# Editing a nanobody against NADH dehydrogenase [ubiquinone] 1 alpha subcomplex assembly factor 3

Target, from Hyphomicrobiales: MAERPSTPFLPRQVPVGGYSERFFHFAGMSHDGSLLALPSGMSAWPVESFSALTTSDLAPVIAEARAFDLLILGTGRDPAHLPERMKVALRNAGIRFELMPTPAAASTYNILLGEGRPVAAALIAF

Starting nanobody, numbered sequentially along its chain: QVQLVESGGGLVQVGGSLRLSCVVSGSDSSLFMIGWYRQAPGKRREMVADIFLSGYTFYAGSVKGRFTISRDNAKKTSYLQMNNVKPEDTGVYYCRLILGELYWGQGTQVTVSS

Predicted complex (target, then binder):
Amino acid sequence: MAERPSTPFLPRQVPVGGYSERFFHFAGMSHDGSLLALPSGMSAWPVESFSALTTSDLAPVIAEARAFDLLILGTGRDPAHLPERMKVALRNAGIRFELMPTPAAASTYNILLGEGRPVAAALIAF
Amino acid sequence: QVQLVESGGGLVQVGGSLRLSCVVSGSDSSLFMIGWYRQAPGKRREMVADIFLSGYTFYAGSVKGRFTISRDNAKKTSYLQMNNVKPEDTGVYYCRLILGELYWGQGTQVTVSS
Repeated sequence: MAERPSTPFLPRQVPVGGYSERFFHFAGMSHDGSLLALPSGMSAWPVESFSALTTSDLAPVIAEARAFDLLILGTGRDPAHLPERMKVALRNAGIRFELMPTPAAASTYNILLGEGRPVAAALIAF
Repeated sequence: QVQLVESGGGLVQVGGSLRLSCVVSGSDSSLFMIGWYRQAPGKRREMVADIFLSGYTFYAGSVKGRFTISRDNAKKTSYLQMNNVKPEDTGVYYCRLILGELYWGQGTQVTVSS
């Protein structure tokens, strides 16, 4: 099945100014649903929940692997484990990654971004 | 109340070694990112090393190959092994934790003598 092309909401990363339930707030916008904060910009991540995550959903992140040093993966409400096949896919792309609940992930991303660190975030909404 | 307590600072001769410890208390949560920063007199606080829960590490170029950061998750402790120290390593070393928010320790003095 052909993958949907993604146009970023913004052409650069910005801090996630807030998160309330299903909405991410950034740059005066509110986004309902999961969010990608990649070096190329802020965009929708069409992943309904962490349990629905597939390896192909990681493709946008893997495509930009050379542009960041660390992926912060927000797992939703609770801590979660990534299936081994997905860990292998990230490692084969040379991606260092850290899993944490989405509110903590957004905060960690903001801190690292503010320090000028090359970071990416993939945040599951809950 | 989250608290970070550094220890192990002191006087060390050029070319010598020193091991710093940072013990985190007051949290039941996993400690996602622990780092070490330093501040020399008259200079800005700078990153020395970071270690993530997953074990990934990052180092400032000036210490890479000489310093090693590690962590013991069961003890909620981070260590900074400082080898082949130089006069430029003199300063106050601070432990930093990212756990939803930023937390800092009180600092421990490292003085490298000739």

All structures and outcomes described here were predicted, and none rests on measurement.

## Glutamate 101 to lysine

The first design reversed the charge of the binder's Glu101, a CDR3 residue that only grazed target Ile111. Predicted binding was essentially unchanged. Lysine made the same marginal contact, suggesting that charge mattered little here. The starting nanobody remained the parent sequence, the best so far and the basis for further edits.

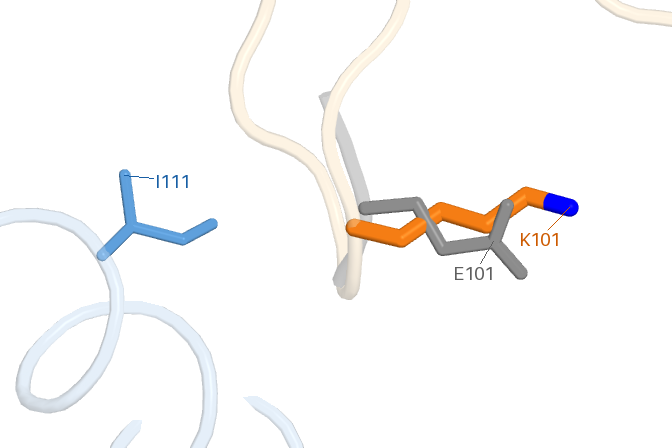
Glutamate 101 to lysine beside target Ile111, with the old side chain gray, the new one orange and the target blue. Throughout, dashed lines are the polar contacts of just the one model drawn; only those that persist from model to model count as bonds in the text.

## Tyrosine 56 to phenylalanine and phenylalanine 58 to glutamate

In the binder's CDR2, Tyr56 lay against target Arg96 and Phe97, and Phe58 against target Asp69 and Arg96. With both edits, the modelled interaction got weaker, and neither was kept. Phe56 retained only the Arg96 contact. Glu58 formed a salt bridge with target Arg117 but sat near target Asp69, whose like charge may have offset that gain.

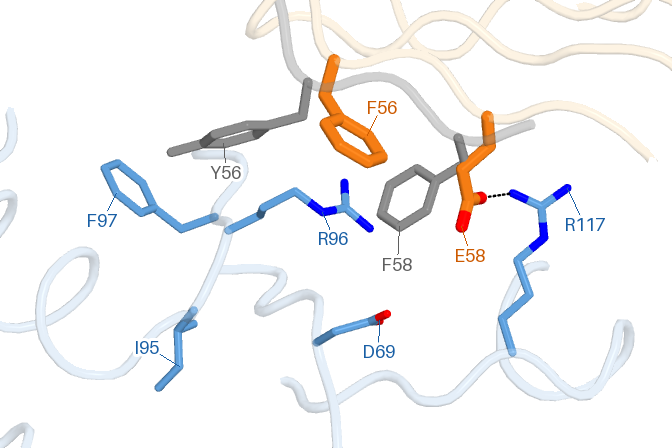
Tyrosine 56 to phenylalanine and phenylalanine 58 to glutamate, with target Asp69, Arg96, Phe97 and Arg117.

## Serine 54 to asparagine, phenylalanine 58 to aspartate and leucine 102 to valine

The binder's Ser54 in CDR2 hydrogen-bonded to target Glu98, Phe58 covered target Asp69 and Arg96, and Leu102 in CDR3 rested on target Ile111. This design was predicted to impair binding severely and was dropped. No reliable pose emerged, leaving the cause uncertain, although another acid near target Asp69 was one suspect.

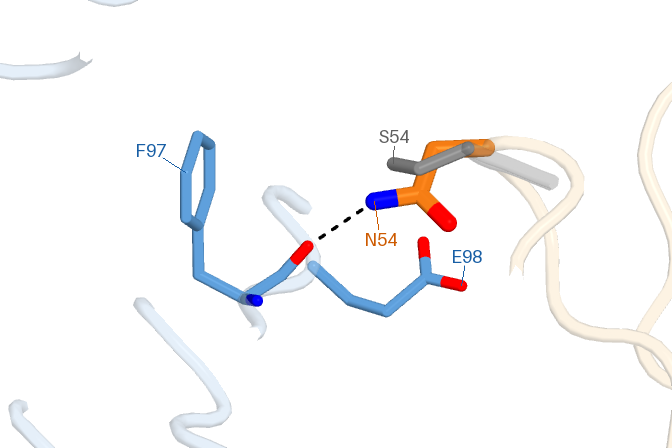
Serine 54 to asparagine, with target Phe97 and Glu98.

## Leucine 53 to glutamate and leucine 102 to phenylalanine

The binder's Leu53 in CDR2 brushed target Glu98, while Leu102 met target Ile111. The modelled interaction became much weaker, so the parent sequence stood. The nanobody could not be placed with confidence. Repulsion from target Glu98 and crowding at target Ile111 were both plausible.

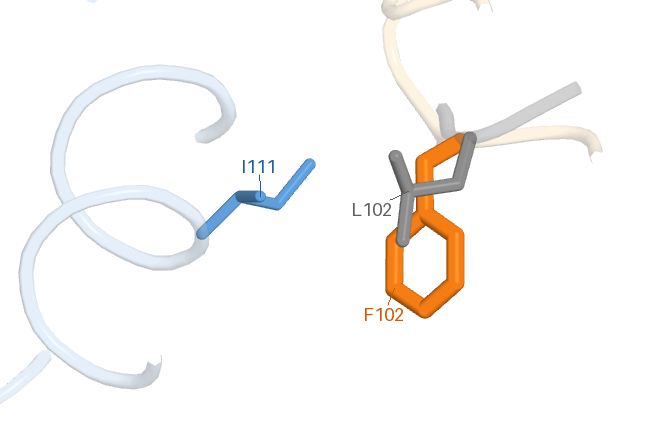
Leucine 102 to phenylalanine, with target Ile111.

## Phenylalanine 58 to glutamine

Here only the binder's Phe58, lying against target Asp69 and Arg96, was replaced. Predicted binding stayed about level, and the edit was not adopted. Gln58 hydrogen-bonded to target Arg117. Elsewhere, the binder's Phe32 left target Met100, and its Met33 shifted from target Leu112 to Thr108. The ring was evidently dispensable, perhaps because a neutral amide could reach the arginine without repelling the aspartate.

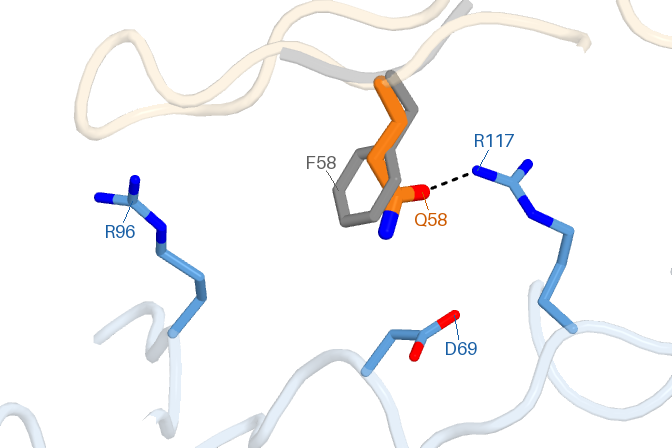
Phenylalanine 58 to glutamine, with target Asp69, Arg96 and Arg117.

## Phenylalanine 52 to tyrosine, serine 54 to histidine and glycine 100 to tyrosine

The binder's Phe52 in CDR2 packed against target Leu70 and Glu98, Ser54 bonded to that same glutamate, and Gly100 in CDR3 skimmed target Ser107. Together the edits were predicted to impair binding, and they were discarded. Yet Tyr52 added target Leu112, His54 kept the hydrogen bonds, and Tyr100 reached target Ala104 while bonding through its backbone to Ser107. These contacts did not explain the loss.

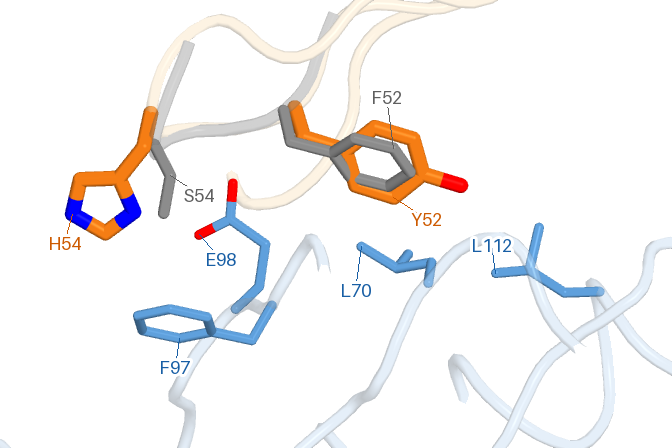
Phenylalanine 52 to tyrosine and serine 54 to histidine, with target Leu70, Glu98 and Leu112.

## Leucine 53 to threonine, tyrosine 56 to isoleucine and phenylalanine 58 to isoleucine

The binder's Leu53, Tyr56 and Phe58 lined the target strand from Arg96 to Glu98. Replacing them made the modelled interaction far weaker, and the design was set aside. It had no dependable pose. All the new side chains branched close to the backbone, which may have strained CDR2.

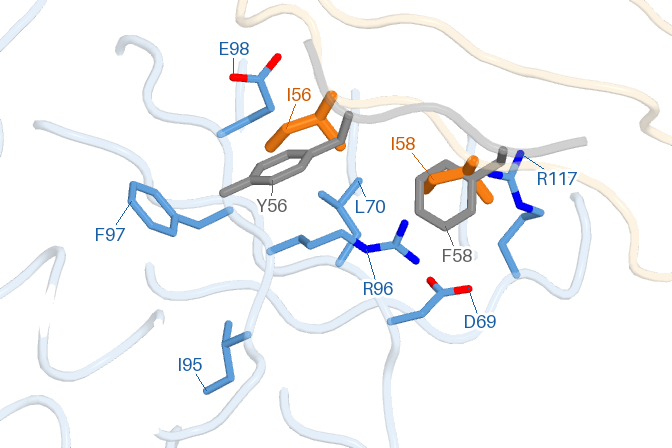
Tyrosine 56 and phenylalanine 58 to isoleucine, with target Asp69, Arg96 and Phe97.

## Tyrosine 56 to lysine, phenylalanine 58 to valine and glutamate 101 to leucine

The binder's Tyr56 and Phe58 both leaned on target Arg96, whereas Glu101 hardly reached target Ile111. A large loss of binding was predicted, leaving the parent sequence in place. With no trustworthy pose, repulsion between the new lysine and target Arg96 remained only a possibility.

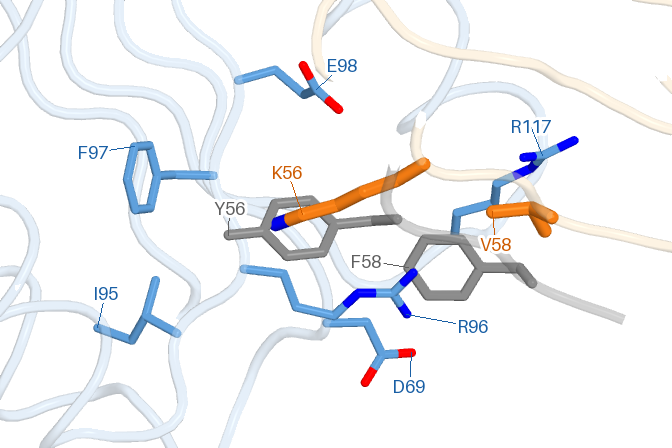
Tyrosine 56 to lysine and phenylalanine 58 to valine, with target Asp69, Arg96 and Phe97.

## Serine 54 to lysine and phenylalanine 58 to glutamate

The binder's Ser54 supplied hydrogen bonds to target Glu98, and Phe58 contacted target Asp69 and Arg96. The pair of edits was predicted to impair binding greatly and went no further. No convincing complex formed. Lysine might seem a natural partner for target Glu98, but it could have been too long, and position 58 again carried an acid.

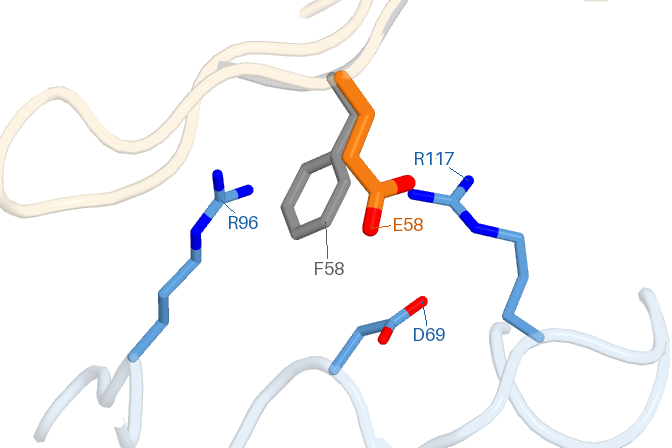
Phenylalanine 58 to glutamate, laid onto the earlier design's pose, with target Asp69, Arg96 and Arg117.

## Phenylalanine 32 to tyrosine and threonine 57 to glutamate

The binder's Phe32 in CDR1 sat on target Met100, and Thr57 in CDR2 lightly touched target Arg96. The modelled interaction got stronger, and this design became the parent sequence. Tyr32 held Met100 and extended to target Pro101, while Glu57 made a backbone hydrogen bond to target Arg96. Broader ring packing or a better-anchored CDR2 could have been responsible; the edits were not tested separately.

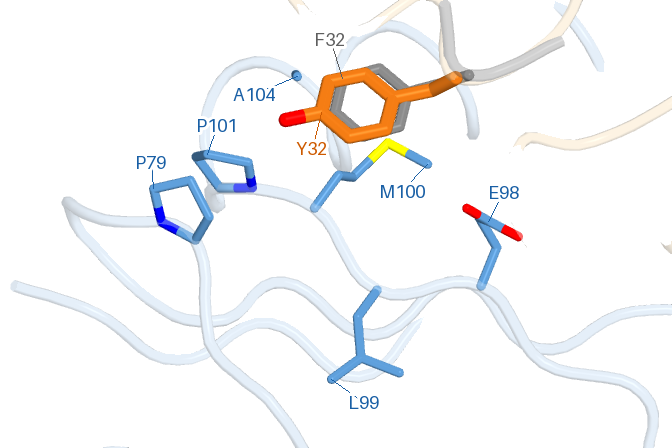
Phenylalanine 32 to tyrosine, with target Met100, Pro101 and Ala104.

## Tyrosine 32 to valine and tyrosine 56 to phenylalanine

The binder's Tyr32 covered target Met100 and Pro101, and Tyr56 covered target Arg96 and Phe97. These edits were predicted to impair binding sharply and were not retained. Phe56 preserved both contacts, but Val32 had no stable partner, and the binder's Gly100 lost a backbone hydrogen bond to target Ser107. Valine was probably too short to stand in for the ring.

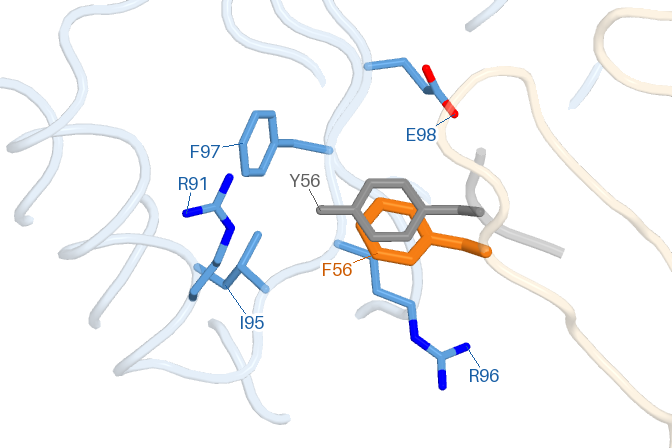
Tyrosine 56 to phenylalanine, with target Arg96, Phe97 and Glu98.

## Tyrosine 32 to histidine, leucine 53 to glutamate and serine 54 to glycine

The binder's Tyr32 lay over target Met100 and Pro101, while Leu53 grazed target Glu98 and Ser54 bonded to it. The modelled interaction weakened greatly, so the parent sequence was kept. His32 made no lasting contact. Glu53 and Gly54 made backbone hydrogen bonds to target Glu98, but the serine's side-chain bond was gone. Either loss, or the added acid, may have contributed.

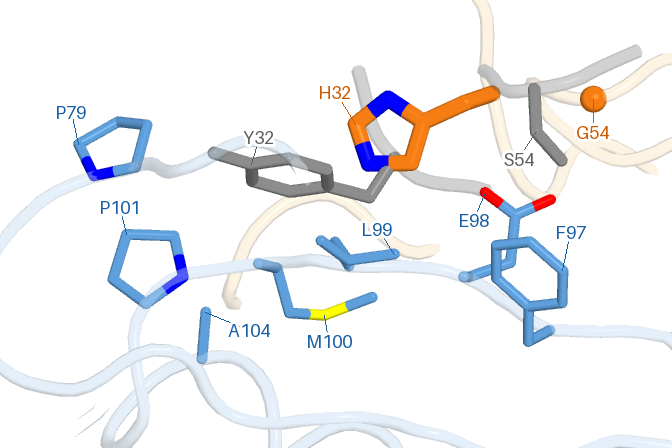
Tyrosine 32 to histidine and serine 54 to glycine, with target Glu98, Met100 and Pro101.

## Tyrosine 32 to phenylalanine, phenylalanine 52 to histidine and tyrosine 56 to glutamate

These binder rings met target Met100 and Pro101 (Tyr32), Leu70 and Glu98 (Phe52), and Arg96 and Phe97 (Tyr56). Predicted binding fell steeply, and the design was abandoned. Its pose was unresolved. Since Phe32 had served in the starting nanobody, suspicion fell more on the other edits, such as polar histidine facing hydrophobic target Leu70.

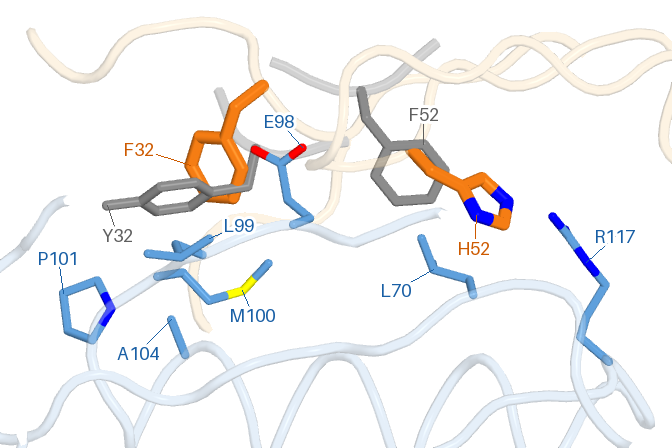
Tyrosine 32 to phenylalanine and phenylalanine 52 to histidine, laid onto the earlier design's pose, with target Leu70, Glu98 and Met100.

## Isoleucine 98 to glutamate and leucine 102 to aspartate

In the binder's CDR3, Ile98 packed against Thr108 and Ile111 on a target helix, and Leu102 also met Ile111. The edits were predicted to impair binding heavily and were rejected. No credible pose remained. Pressing carboxylates against a largely nonpolar surface would probably strip away their water with little in return.

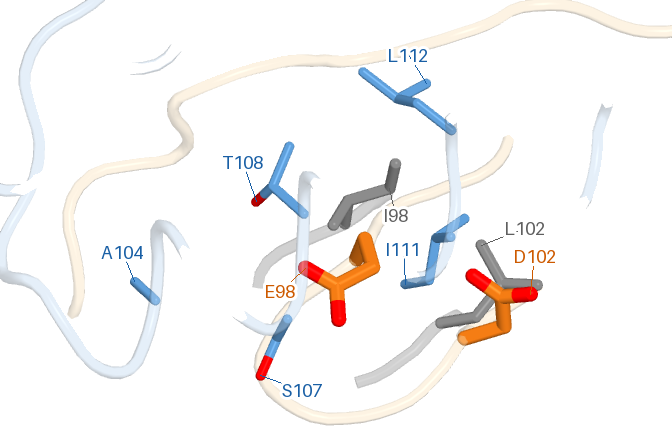
Isoleucine 98 to glutamate and leucine 102 to aspartate, laid onto the earlier design's pose, with target Thr108 and Ile111.

## Tyrosine 56 to glycine

This edit removed the binder side chain that rested on target Arg96 and Phe97. It was predicted to improve binding and entered the parent sequence. Gly56 only skimmed target Arg96 and Glu98, but the binder's Tyr32 gained target Ala104 and its Phe52 gained target Met100. Backbone hydrogen bonds from binder Ser54 and Gly100 were lost. Glycine's small size or flexibility may have let the nanobody settle more favorably.

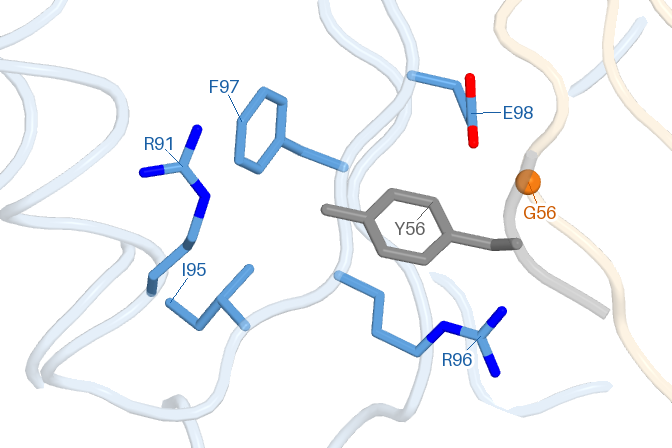
Tyrosine 56 to glycine, with target Arg96, Phe97 and Glu98.

## Serine 30 to proline, methionine 33 to isoleucine and phenylalanine 52 to leucine

In the binder's CDR1, Ser30 had no consistent contact and Met33 lay against target Leu112; Phe52 in CDR2 met target Leu70, Glu98 and Met100. The modelled interaction grew stronger, and all three edits were carried forward.

Pro30 also lacked a steady partner, Ile33 lightly touched target Ile72, Thr108 and Leu112, and Leu52 packed against target Leu70 and Arg96. The binder's Tyr32 traded target Pro101 and Ala104 for Glu98. Hydrogen bonds appeared between binder Leu53 and target Glu98, and between binder Ser54 and the backbone of target Phe97. The smaller leucine may have eased CDR2 against the strand, and proline may have stiffened CDR1, but no edit was isolated.

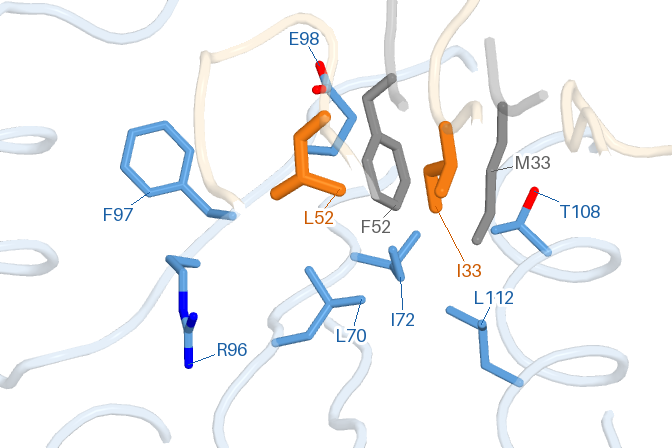
Phenylalanine 52 to leucine and methionine 33 to isoleucine, with target Leu70, Ile72, Arg96, Thr108 and Leu112.

## What the target wants from a binder

The best design carried Pro30, Tyr32, Ile33, Leu52, Gly56 and Glu57, and was predicted to bind far more strongly than the start, with a confidently modelled interface.

Its sequence: QVQLVESGGGLVQVGGSLRLSCVVSGSDSPLYIIGWYRQAPGKRREMVADILLSGGEFYAGSVKGRFTISRDNAKKTSYLQMNNVKPEDTGVYYCRLILGELYWGQGTQVTVSS

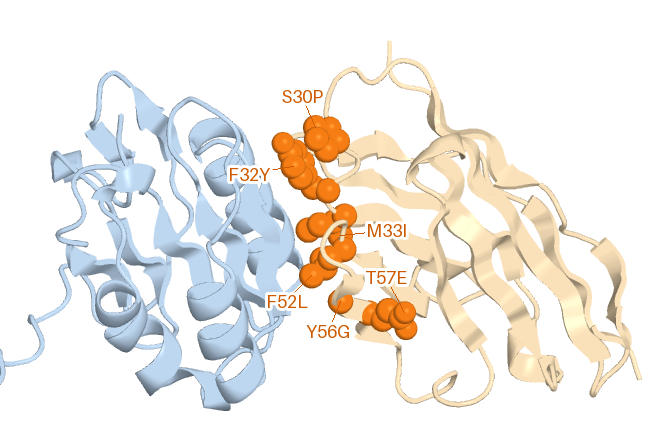
The final complex, with the target pale blue, the binder pale orange and side chains that differ from the start as orange spheres.

Along the target's Arg96 to Glu98 strand, the predictions favored a CDR2 that hydrogen-bonded through binder Leu53, Ser54 and Glu57, largely using backbone atoms, with serine's hydroxyl at position 54 and glycine at 56. They also favored nonpolar packing: tyrosine at binder position 32 over target Met100, leucine at 52 against target Leu70, and binder Ile98 and Leu102 against target Ile111. Binder position 58 accepted phenylalanine or glutamine.

Polar anchors in the final model joined binder Asp50 to target Arg117, and binder Arg96 and framework Tyr37 to target Glu115, although none was tested by editing.

The predictions argued against acids at binder positions 53, 58, 98 and 102, valine or histidine at 32, and replacing Ser54. Each of those warnings came from combined edits, so they are less certain than the predicted benefit of glycine at 56.